The target was the BREX-3 system P-loop-containing protein BrxF, from Bacillota.

Target sequence: MGTVIKRRDFTAVVRQARQGVFVLAQKLTVPIDAPAVNVGMLLGEAALTAKSRNAPIDIAHTLDTILGQESHDIILENTDILFSPEYGLDVIKMLLQIGRNQRFYLMWPGEITGDKLTYSEPDRFDYKEYNIKDYVDTYVVLR

Starting nanobody binder, numbered sequentially along the chain: QVQLVESGGGLVQPGRSLRLSCAASGYTGRIPYAAWYRQAPGKQRELVASIFDDGSAYYADSVKGRFTISRDNGKNTVYLQMNSLKPEDTAVYYCNVNGLSYWGQGTQVTVSS

Here is the predicted structure of the unmutated complex.
Amino acid sequence: MGTVIKRRDFTAVVRQARQGVFVLAQKLTVPIDAPAVNVGMLLGEAALTAKSRNAPIDIAHTLDTILGQESHDIILENTDILFSPEYGLDVIKMLLQIGRNQRFYLMWPGEITGDKLTYSEPDRFDYKEYNIKDYVDTYVVLR
Amino acid sequence: QVQLVESGGGLVQPGRSLRLSCAASGYTGRIPYAAWYRQAPGKQRELVASIFDDGSAYYADSVKGRFTISRDNGKNTVYLQMNSLKPEDTAVYYCNVNGLSYWGQGTQVTVSS
């Protein structure tokens, strides 16, 4: 089951987690020495490449290929593209499947309310809700 | 930790060629994705070309047919062959690998009109 943790407990929890998705509010600073990947930039470029060859982009495969070459700890920034309705992704599930032995620090582009994560607004076509308790190895980091 | 070092820039006359190189030193993994960007004074950084490890490549319309991105899988090195250079190609050129959120110093390309 996913867990809500306080910022002050972050380092202790990370030390014990072999893999995980750590969901961070955009302004929350935590002590991570890890490379950051600009997901929006990377996937935008991948989409252009796929379009130039008349092929659909495969988001999960592209990220699996790229992130699997990176360090054990990876910061994911600019992640809005992952929530586009056209891809139909369960973003947290996908990241857990890709990062079987990695820790991803996901900069959340929406709102965090306890153990609930939201993207966009309820009356918009791209609105999404996630309950972190539906996922293993998932941590929401609050102040 | 990873250091991106661009080289091969210079001052050339229109119609000439340059070959840019990007070395990703300190990087021990594979580079399945690489790209070249450029930034002219007062302009935003723009994507010039990109390549995946399966050989799939993208080129901006302004350089298509003149520029070729390539890579040496054995050396973690990415290249940009720039032919038929024009004054509007004048910029600082930067490489990017694997979508990392950091950049090297770049290499200056100046095409005198």
């Amino acid at each position: 089951m996913g867990t809500v943790i306080k910022r002050r407990d972050f380092t202790a929890v990370v030390r014990q987690a072999r893999q995980g998705v750590f969901v961070l509010a955009q302004k929350l600073t935590v002590p991570i020495d890890a490379p950051a990947v600009n997901v929006g930039m990377l996937l935008g470029e991948a989409a252009l490449t796929a379009k130039s060859r008349n092929a659909p982009i495969d988001i999960a495969h592209t990220l699996d290929t790229i992130l699997g070459q990176e360090s054990h700890d990876i910061i994911l920034e600019n992640t809005d593209i992952l929530f586009s309705p056209e891809y139909g992704l369960d973003v947290i599930k996908m990241l857990l499947q890709i990062g079987r032995n990695q820790r991803f620090y996901l900069m959340w582009p929406g709102e965090i309310t306890g153990d609930k994560l939201t993207y966009s607004e309820p009356d918009r076509f791209d609105y999404k809700e996630y309950n972190i308790k539906d996922y293993v190895d998932t941590y929401v980091v609050l102040r | 930790q990873v250091q991106l070092v661009e080289s091969g820039g210079g001052l050339v006359q229109p119609g000439r060629s340059l070959r840019l190189s990007c070395a990703a030193s300190g990087y021990t993994g594979r580079i399945p994705y690489a790209a070249w960007y450029r930034q002219a004074p007062g302009k935003q950084r723009e994507l010039v070309a990109s390549i995946f490890d399966d050989g799939s490549a993208y080129y901006a319309d302004s350089v298509k047919g003149r520029f070729t991105i390539s890579r040496d899988n054995g050396k973690n090195t990415v290249y940009l062959q720039m032919n038929s250079l024009k004054p509007e190609d004048t910029a600082v050129y930067y490489c990017n690998v694997n979508g990392l959120s950091y950049w090297g110093q770049g290499t200056q390309v100046t095409v005198s009109s």

All structures and binding effects here were computed, and confirming them would take experiments.

The first trial was R30S, and with it predicted binding weakened. In the parent sequence, Arg30 of the binder's CDR1 lay against the target's Gln69. The serine variant could not be placed on the target reliably, so its contacts were unknown. Serine may have been too small to cover the surface that arginine covered.

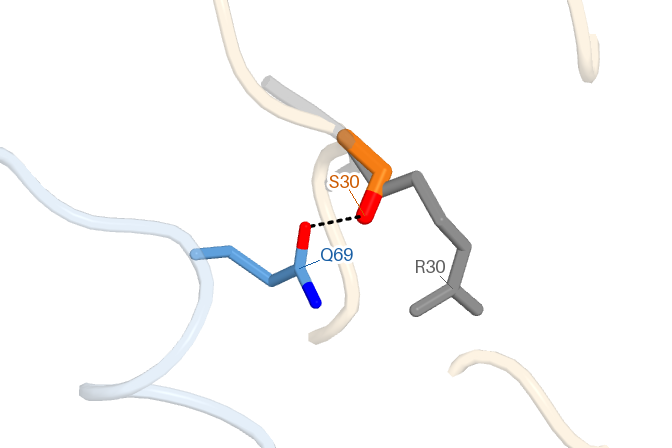
R30S beside target Gln69, with the old side chain in gray, the new one in orange and the target in blue. Here and below, any dashes link polar atoms that lie close in one sampled model; the description keeps to bonds found in a majority of the models.

For the S101N variant, the computed strength of binding shrank. Ser101 in CDR3 had paired backbone to backbone with Ala36 on a target strand, and also hydrogen-bonded to Glu77 and to the backbones of Ala36 and Asn38. No dependable complex emerged with asparagine. Although also polar, it was probably too long for bonds arranged around a small hydroxyl.

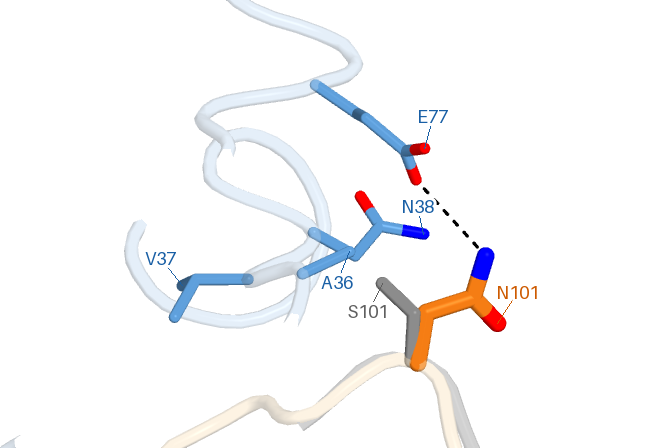
S101N with target Ala36, Val37, Asn38 and Glu77.

If tested, S56E was expected to come out far behind the parent sequence. Ser56 in CDR2 had rested against the target's Arg53, and the variant's position on the target was uncertain. Glutamate can pair with arginine, but a nearby opposite charge was evidently not enough. The longer side chain may have lacked room.

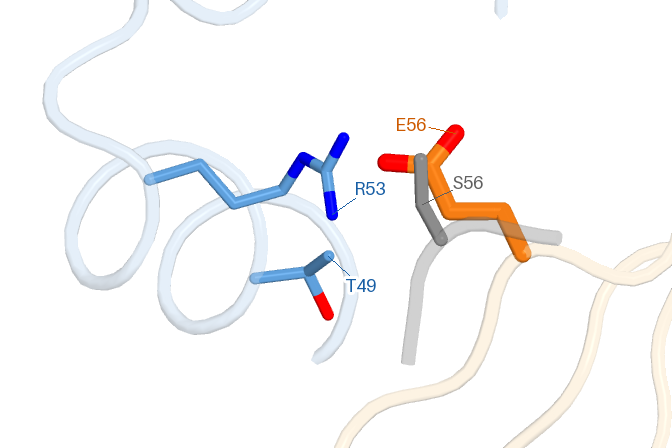
S56E with target Thr49 and Arg53.

With Y58K, modelled binding weakened. The ring of Tyr58 in CDR2 had covered Leu48 and Thr49 on a target helix, whereas the lysine variant had no clear binding arrangement. A flexible, charged side chain was plausibly a poor substitute for a broad ring on this largely nonpolar patch.

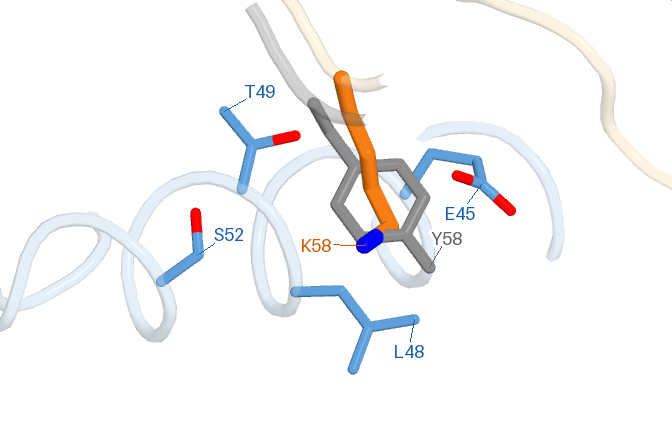
Y58K with target Glu45, Leu48, Thr49 and Ser52.

For the N98K variant, predicted affinity fell. Asn98 in CDR3 had touched the target's Ile66 and hydrogen-bonded to Glu70. Lysine could in principle have formed a salt bridge with that glutamate, but there was no trustworthy structure to show one. The result suggested that the space beside Ile66 suited a compact, neutral side chain.

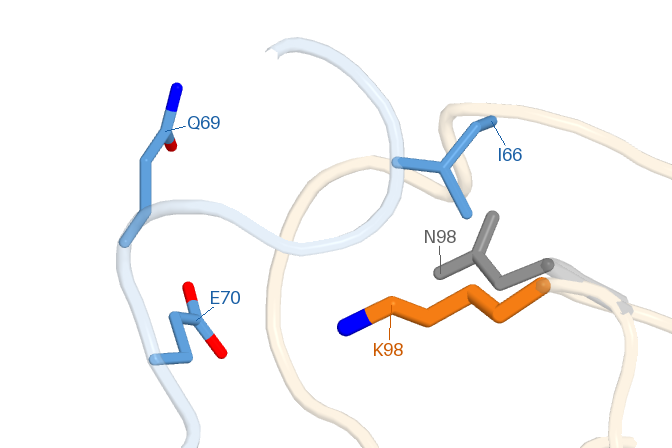
N98K with target Ile66, Gln69 and Glu70.

R30Y was expected to come out about level with the parent sequence if tested. Tyr30 leaned on the target's Gln69 as the binder's arginine had, so a positive charge appeared unnecessary at this CDR1 position. Both residues are large and carry a flat group that can lie along a glutamine. The change was not carried forward.

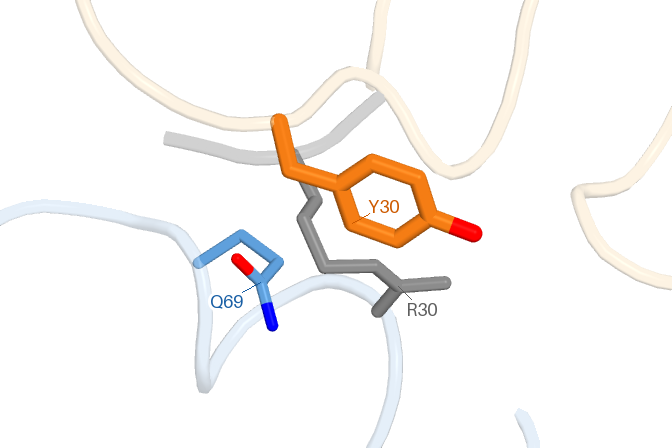
R30Y beside target Gln69.

With R30Q, computed binding declined. The variant could not be positioned with confidence, leaving it unclear whether the contact with the target's Gln69 survived. Taken together, the trials at binder position 30 suggested that the bulk and reach of arginine or tyrosine mattered, and that glutamine, like serine, offered too little.

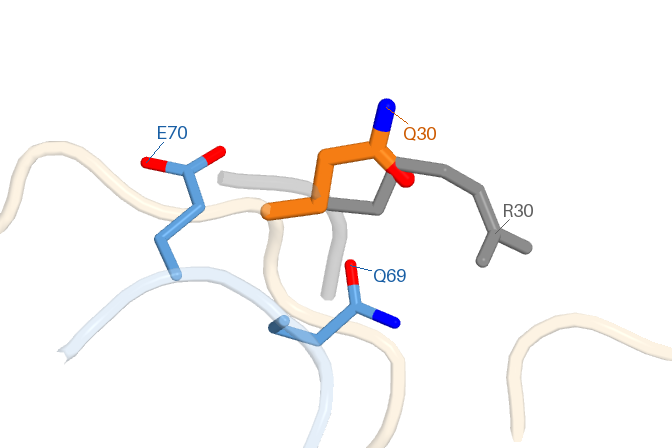
R30Q with target Gln69 and Glu70.

For the Y33F variant, the predicted strength of binding grew. Tyr33 in CDR1 had packed against the target's Leu42, Glu45 and Ile66 and hydrogen-bonded to Glu45. Phenylalanine gave up that bond, kept the packing and also reached Ala46 and Thr49. Elsewhere, the binder's Phe52 gained contact with the target's Ala50 and Arg53. Removing the hydroxyl probably let the ring settle better against the mostly nonpolar faces of the target helices, outweighing the lost bond. Y33F became part of the parent sequence.

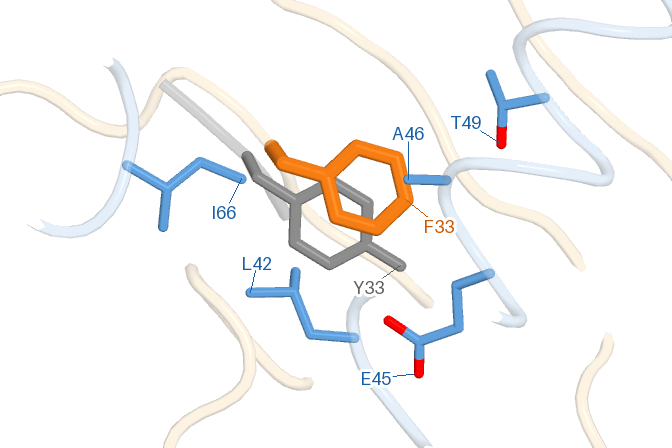
Y33F with target Leu42, Glu45, Ala46, Thr49 and Ile66.

D54Y was predicted to finish far behind this new parent sequence. Asp54 in CDR2 had formed a salt bridge with the target's Arg53, and the tyrosine variant gave no reliable complex. Losing the negative charge was a likely cause, although the trial could not separate that from the added bulk of the ring.

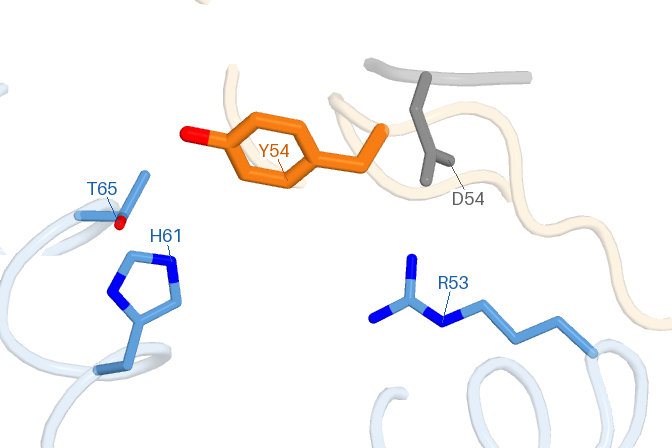
D54Y overlaid on the parent's pose, with target Arg53, His61 and Thr65.

With A57T, binding weakened in the prediction. Both alanine and threonine at this CDR2 position made a backbone hydrogen bond to the target's Ser52. The differences lay elsewhere: binder Tyr27 lost its hydrogen bond to target Glu70, and binder Phe52 lost contact with target Ala50. The branched side chain may have shifted how the binder sat, but its own contacts did not explain the result.

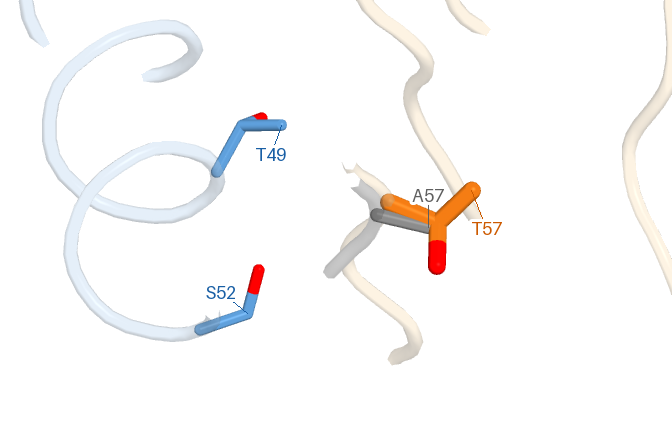
A57T with target Thr49 and Ser52.

For the G99Y variant, modelled binding strength shrank sharply. Gly99 in CDR3 had made a backbone-to-backbone hydrogen bond with the target's Asn38, and no convincing arrangement was found with tyrosine in its place. Having no side chain, glycine probably allowed the two backbones to approach more closely than a large ring would permit.

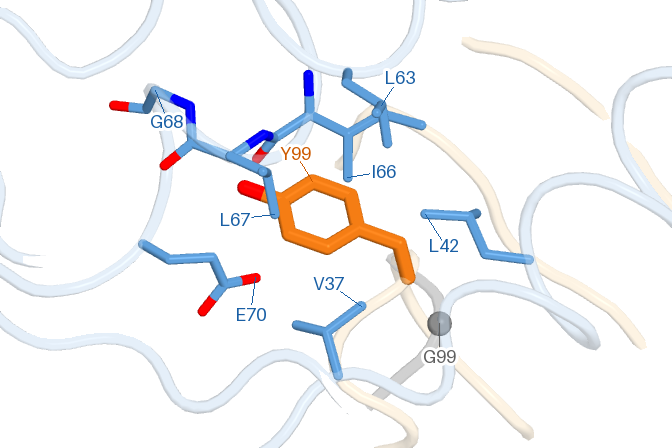
G99Y overlaid on the parent's pose, with target residues including Val37, Leu42, Leu63 and Ile66.

If tested, N98Y was expected to trail the parent sequence by a wide margin. The change replaced the CDR3 asparagine that had engaged the target's Ile66 and Glu70, and the variant's contacts could not be established. As lysine had also fared poorly here, limited room was a reasonable inference, with the rigid ring being harder still to accommodate.

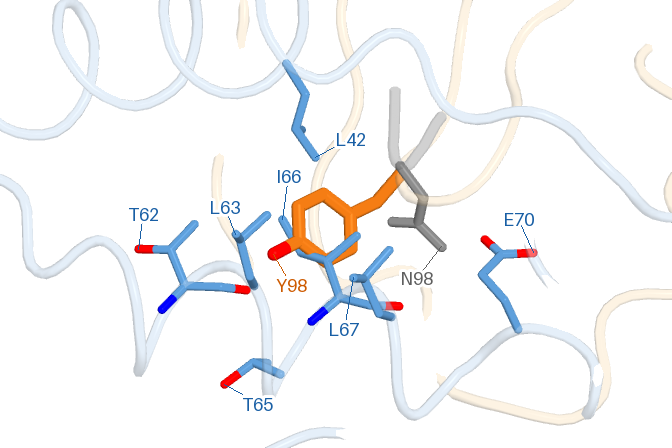
N98Y overlaid on the parent's pose, with target residues including Leu42, Thr62, Ile66 and Glu70.

With F52Y, predicted binding dropped. Phe52 in CDR2 had lain along Ala46, Thr49, Ala50 and Arg53 of a target helix, and tyrosine kept all of these except Ala50. The added hydroxyl found no hydrogen-bonding partner on the target, so it may have shed water without compensation. Phenylalanine stayed in the parent sequence.

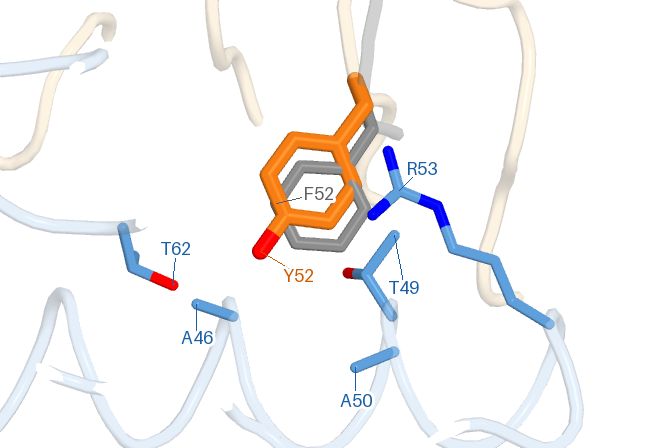
F52Y with target Ala46, Thr49, Ala50, Arg53 and Thr62.

For the G29R variant, computed binding strength rose. Gly29 in CDR1 had only grazed the target's Gln69, whereas arginine packed against it and formed a backbone-to-backbone hydrogen bond with it. The neighbouring binder residue Arg30 lost its own backbone bond to Gln69. Farther off, binder Phe52 gained target Thr62 and lost Ala50, and binder Phe33 lost target Thr49.

The benefit probably came from a reseated loop and fuller contact with Gln69, since the new charge formed no salt bridge with the target. The trial also indicated that the Ala50 contact was dispensable, making its loss a weak explanation for A57T and F52Y. G29R joined Y33F in the parent sequence.

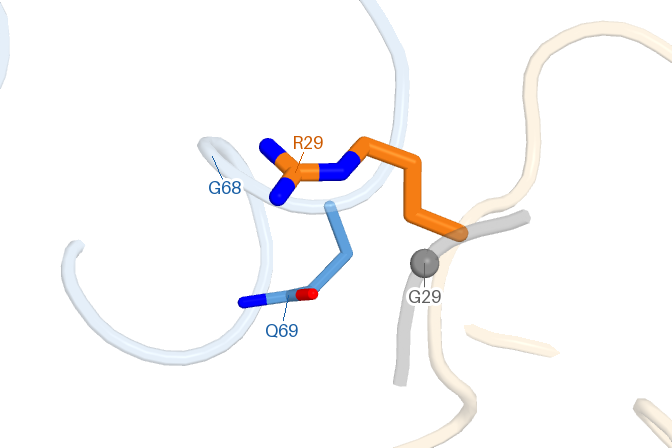
G29R with target Gly68 and Gln69.

P32A was expected to fall behind the updated parent sequence in a test. Pro32 in CDR1 had nestled against Thr65, Ile66 and Gln69 on a target helix, while alanine made only faint contact with Thr65 and Ile66. Binder Arg29 gained contact with target Glu70, but binder Asn98 lost its hydrogen bond to that residue. Proline likely both filled this space and steadied the loop.

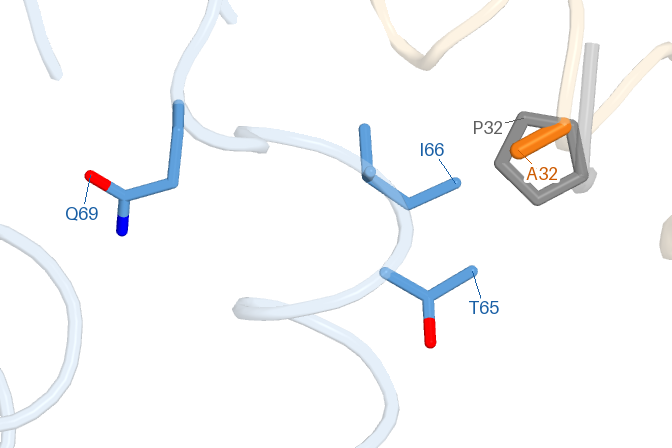
P32A with target Thr65, Ile66 and Gln69.

With Y27W, modelled binding held roughly steady. Tyr27 in CDR1 had hydrogen-bonded to the target's Asp33 and touched Pro35, Glu70 and Ser71. Tryptophan retained only the Pro35 contact, so the contacts did not readily account for the even result. An aromatic ring against that proline may have been the part that mattered. The parent sequence kept Tyr27.

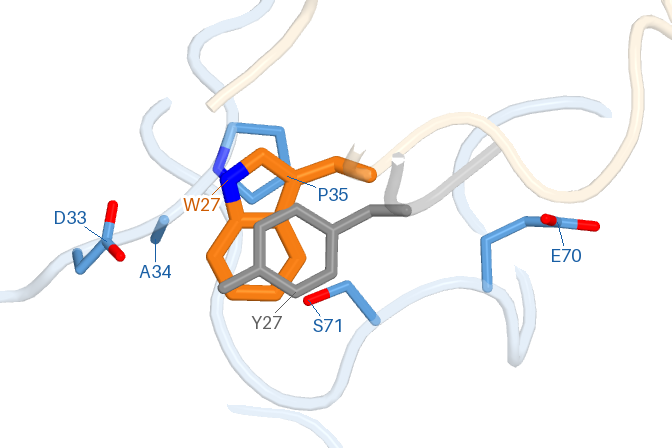
Y27W with target Asp33, Ala34, Pro35, Glu70 and Ser71.

For the P32W variant, predicted affinity decreased. Tryptophan kept the CDR1 proline's contacts with the target's Thr65 and Ile66 but not with Gln69, and the surrounding interface rearranged. Binder Phe33 traded target Ile66 for Thr49, binder Phe52 left target Thr62, and binder Asn98 lost its hydrogen bond to target Glu70. New contact from binder Arg29 to Glu70 and a restored backbone bond from binder Arg30 to Gln69 apparently did not compensate. Since a smaller and a larger residue both disturbed Asn98, proline's shape and rigidity seemed more important than size alone.

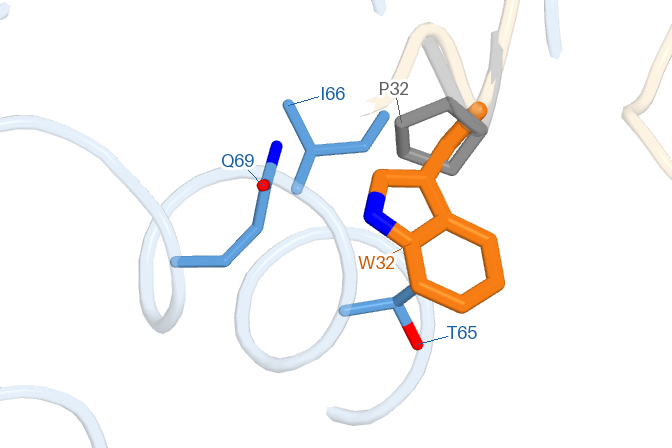
P32W with target Thr65, Ile66 and Gln69.

The best design overall was Y33F/G29R. It was predicted to bind far better than the starting nanobody, with moderate confidence in the modelled interface.

Final sequence: QVQLVESGGGLVQPGRSLRLSCAASGYTRRIPFAAWYRQAPGKQRELVASIFDDGSAYYADSVKGRFTISRDNGKNTVYLQMNSLKPEDTAVYYCNVNGLSYWGQGTQVTVSS

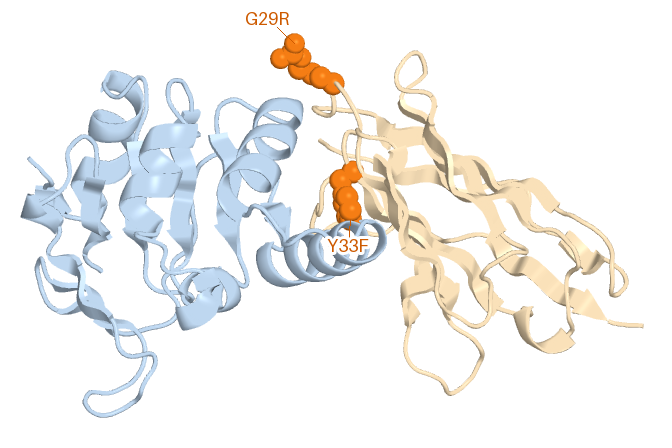
The final complex, with the target in pale blue, the binder in pale orange and the side chains changed by Y33F/G29R as orange spheres.

The predictions favored a binder that laid nonpolar rings against the target's helices: Phe33 against Leu42, Glu45, Ala46 and Ile66, Phe52 against Thr62, and Pro32 against Thr65, Ile66 and Gln69. Phenylalanine was preferred to tyrosine at both 33 and 52, and proline to alanine or tryptophan at 32. Beside the target's Gln69, they favored arginine over glycine at binder position 29 and a large residue, arginine or tyrosine, at 30. Position 27 accepted tyrosine or tryptophan against the target's Pro35. The binder's framework residues Tyr37, Leu47 and Trp103 together covered the target's Met41 and Glu45, but were never varied.

Around those rings, the predictions favored small residues making close polar contacts. In CDR3, Asn98 bonded to the target's Glu70, while Gly99 and Ser101 paired with the target strand at Asn38 and Ala36. In CDR2, Asp54 and Ser56 engaged the target's Arg53, and the backbone of Ala57 bonded to the target's Ser52. The changes most clearly to avoid were tyrosine at binder positions 54, 98 or 99 and glutamate at 56. Lysine was disfavored in place of Asn98 or of the Tyr58 ring that covered the target's Leu48, and even modest enlargement of Ala57 or Ser101 lowered predicted binding.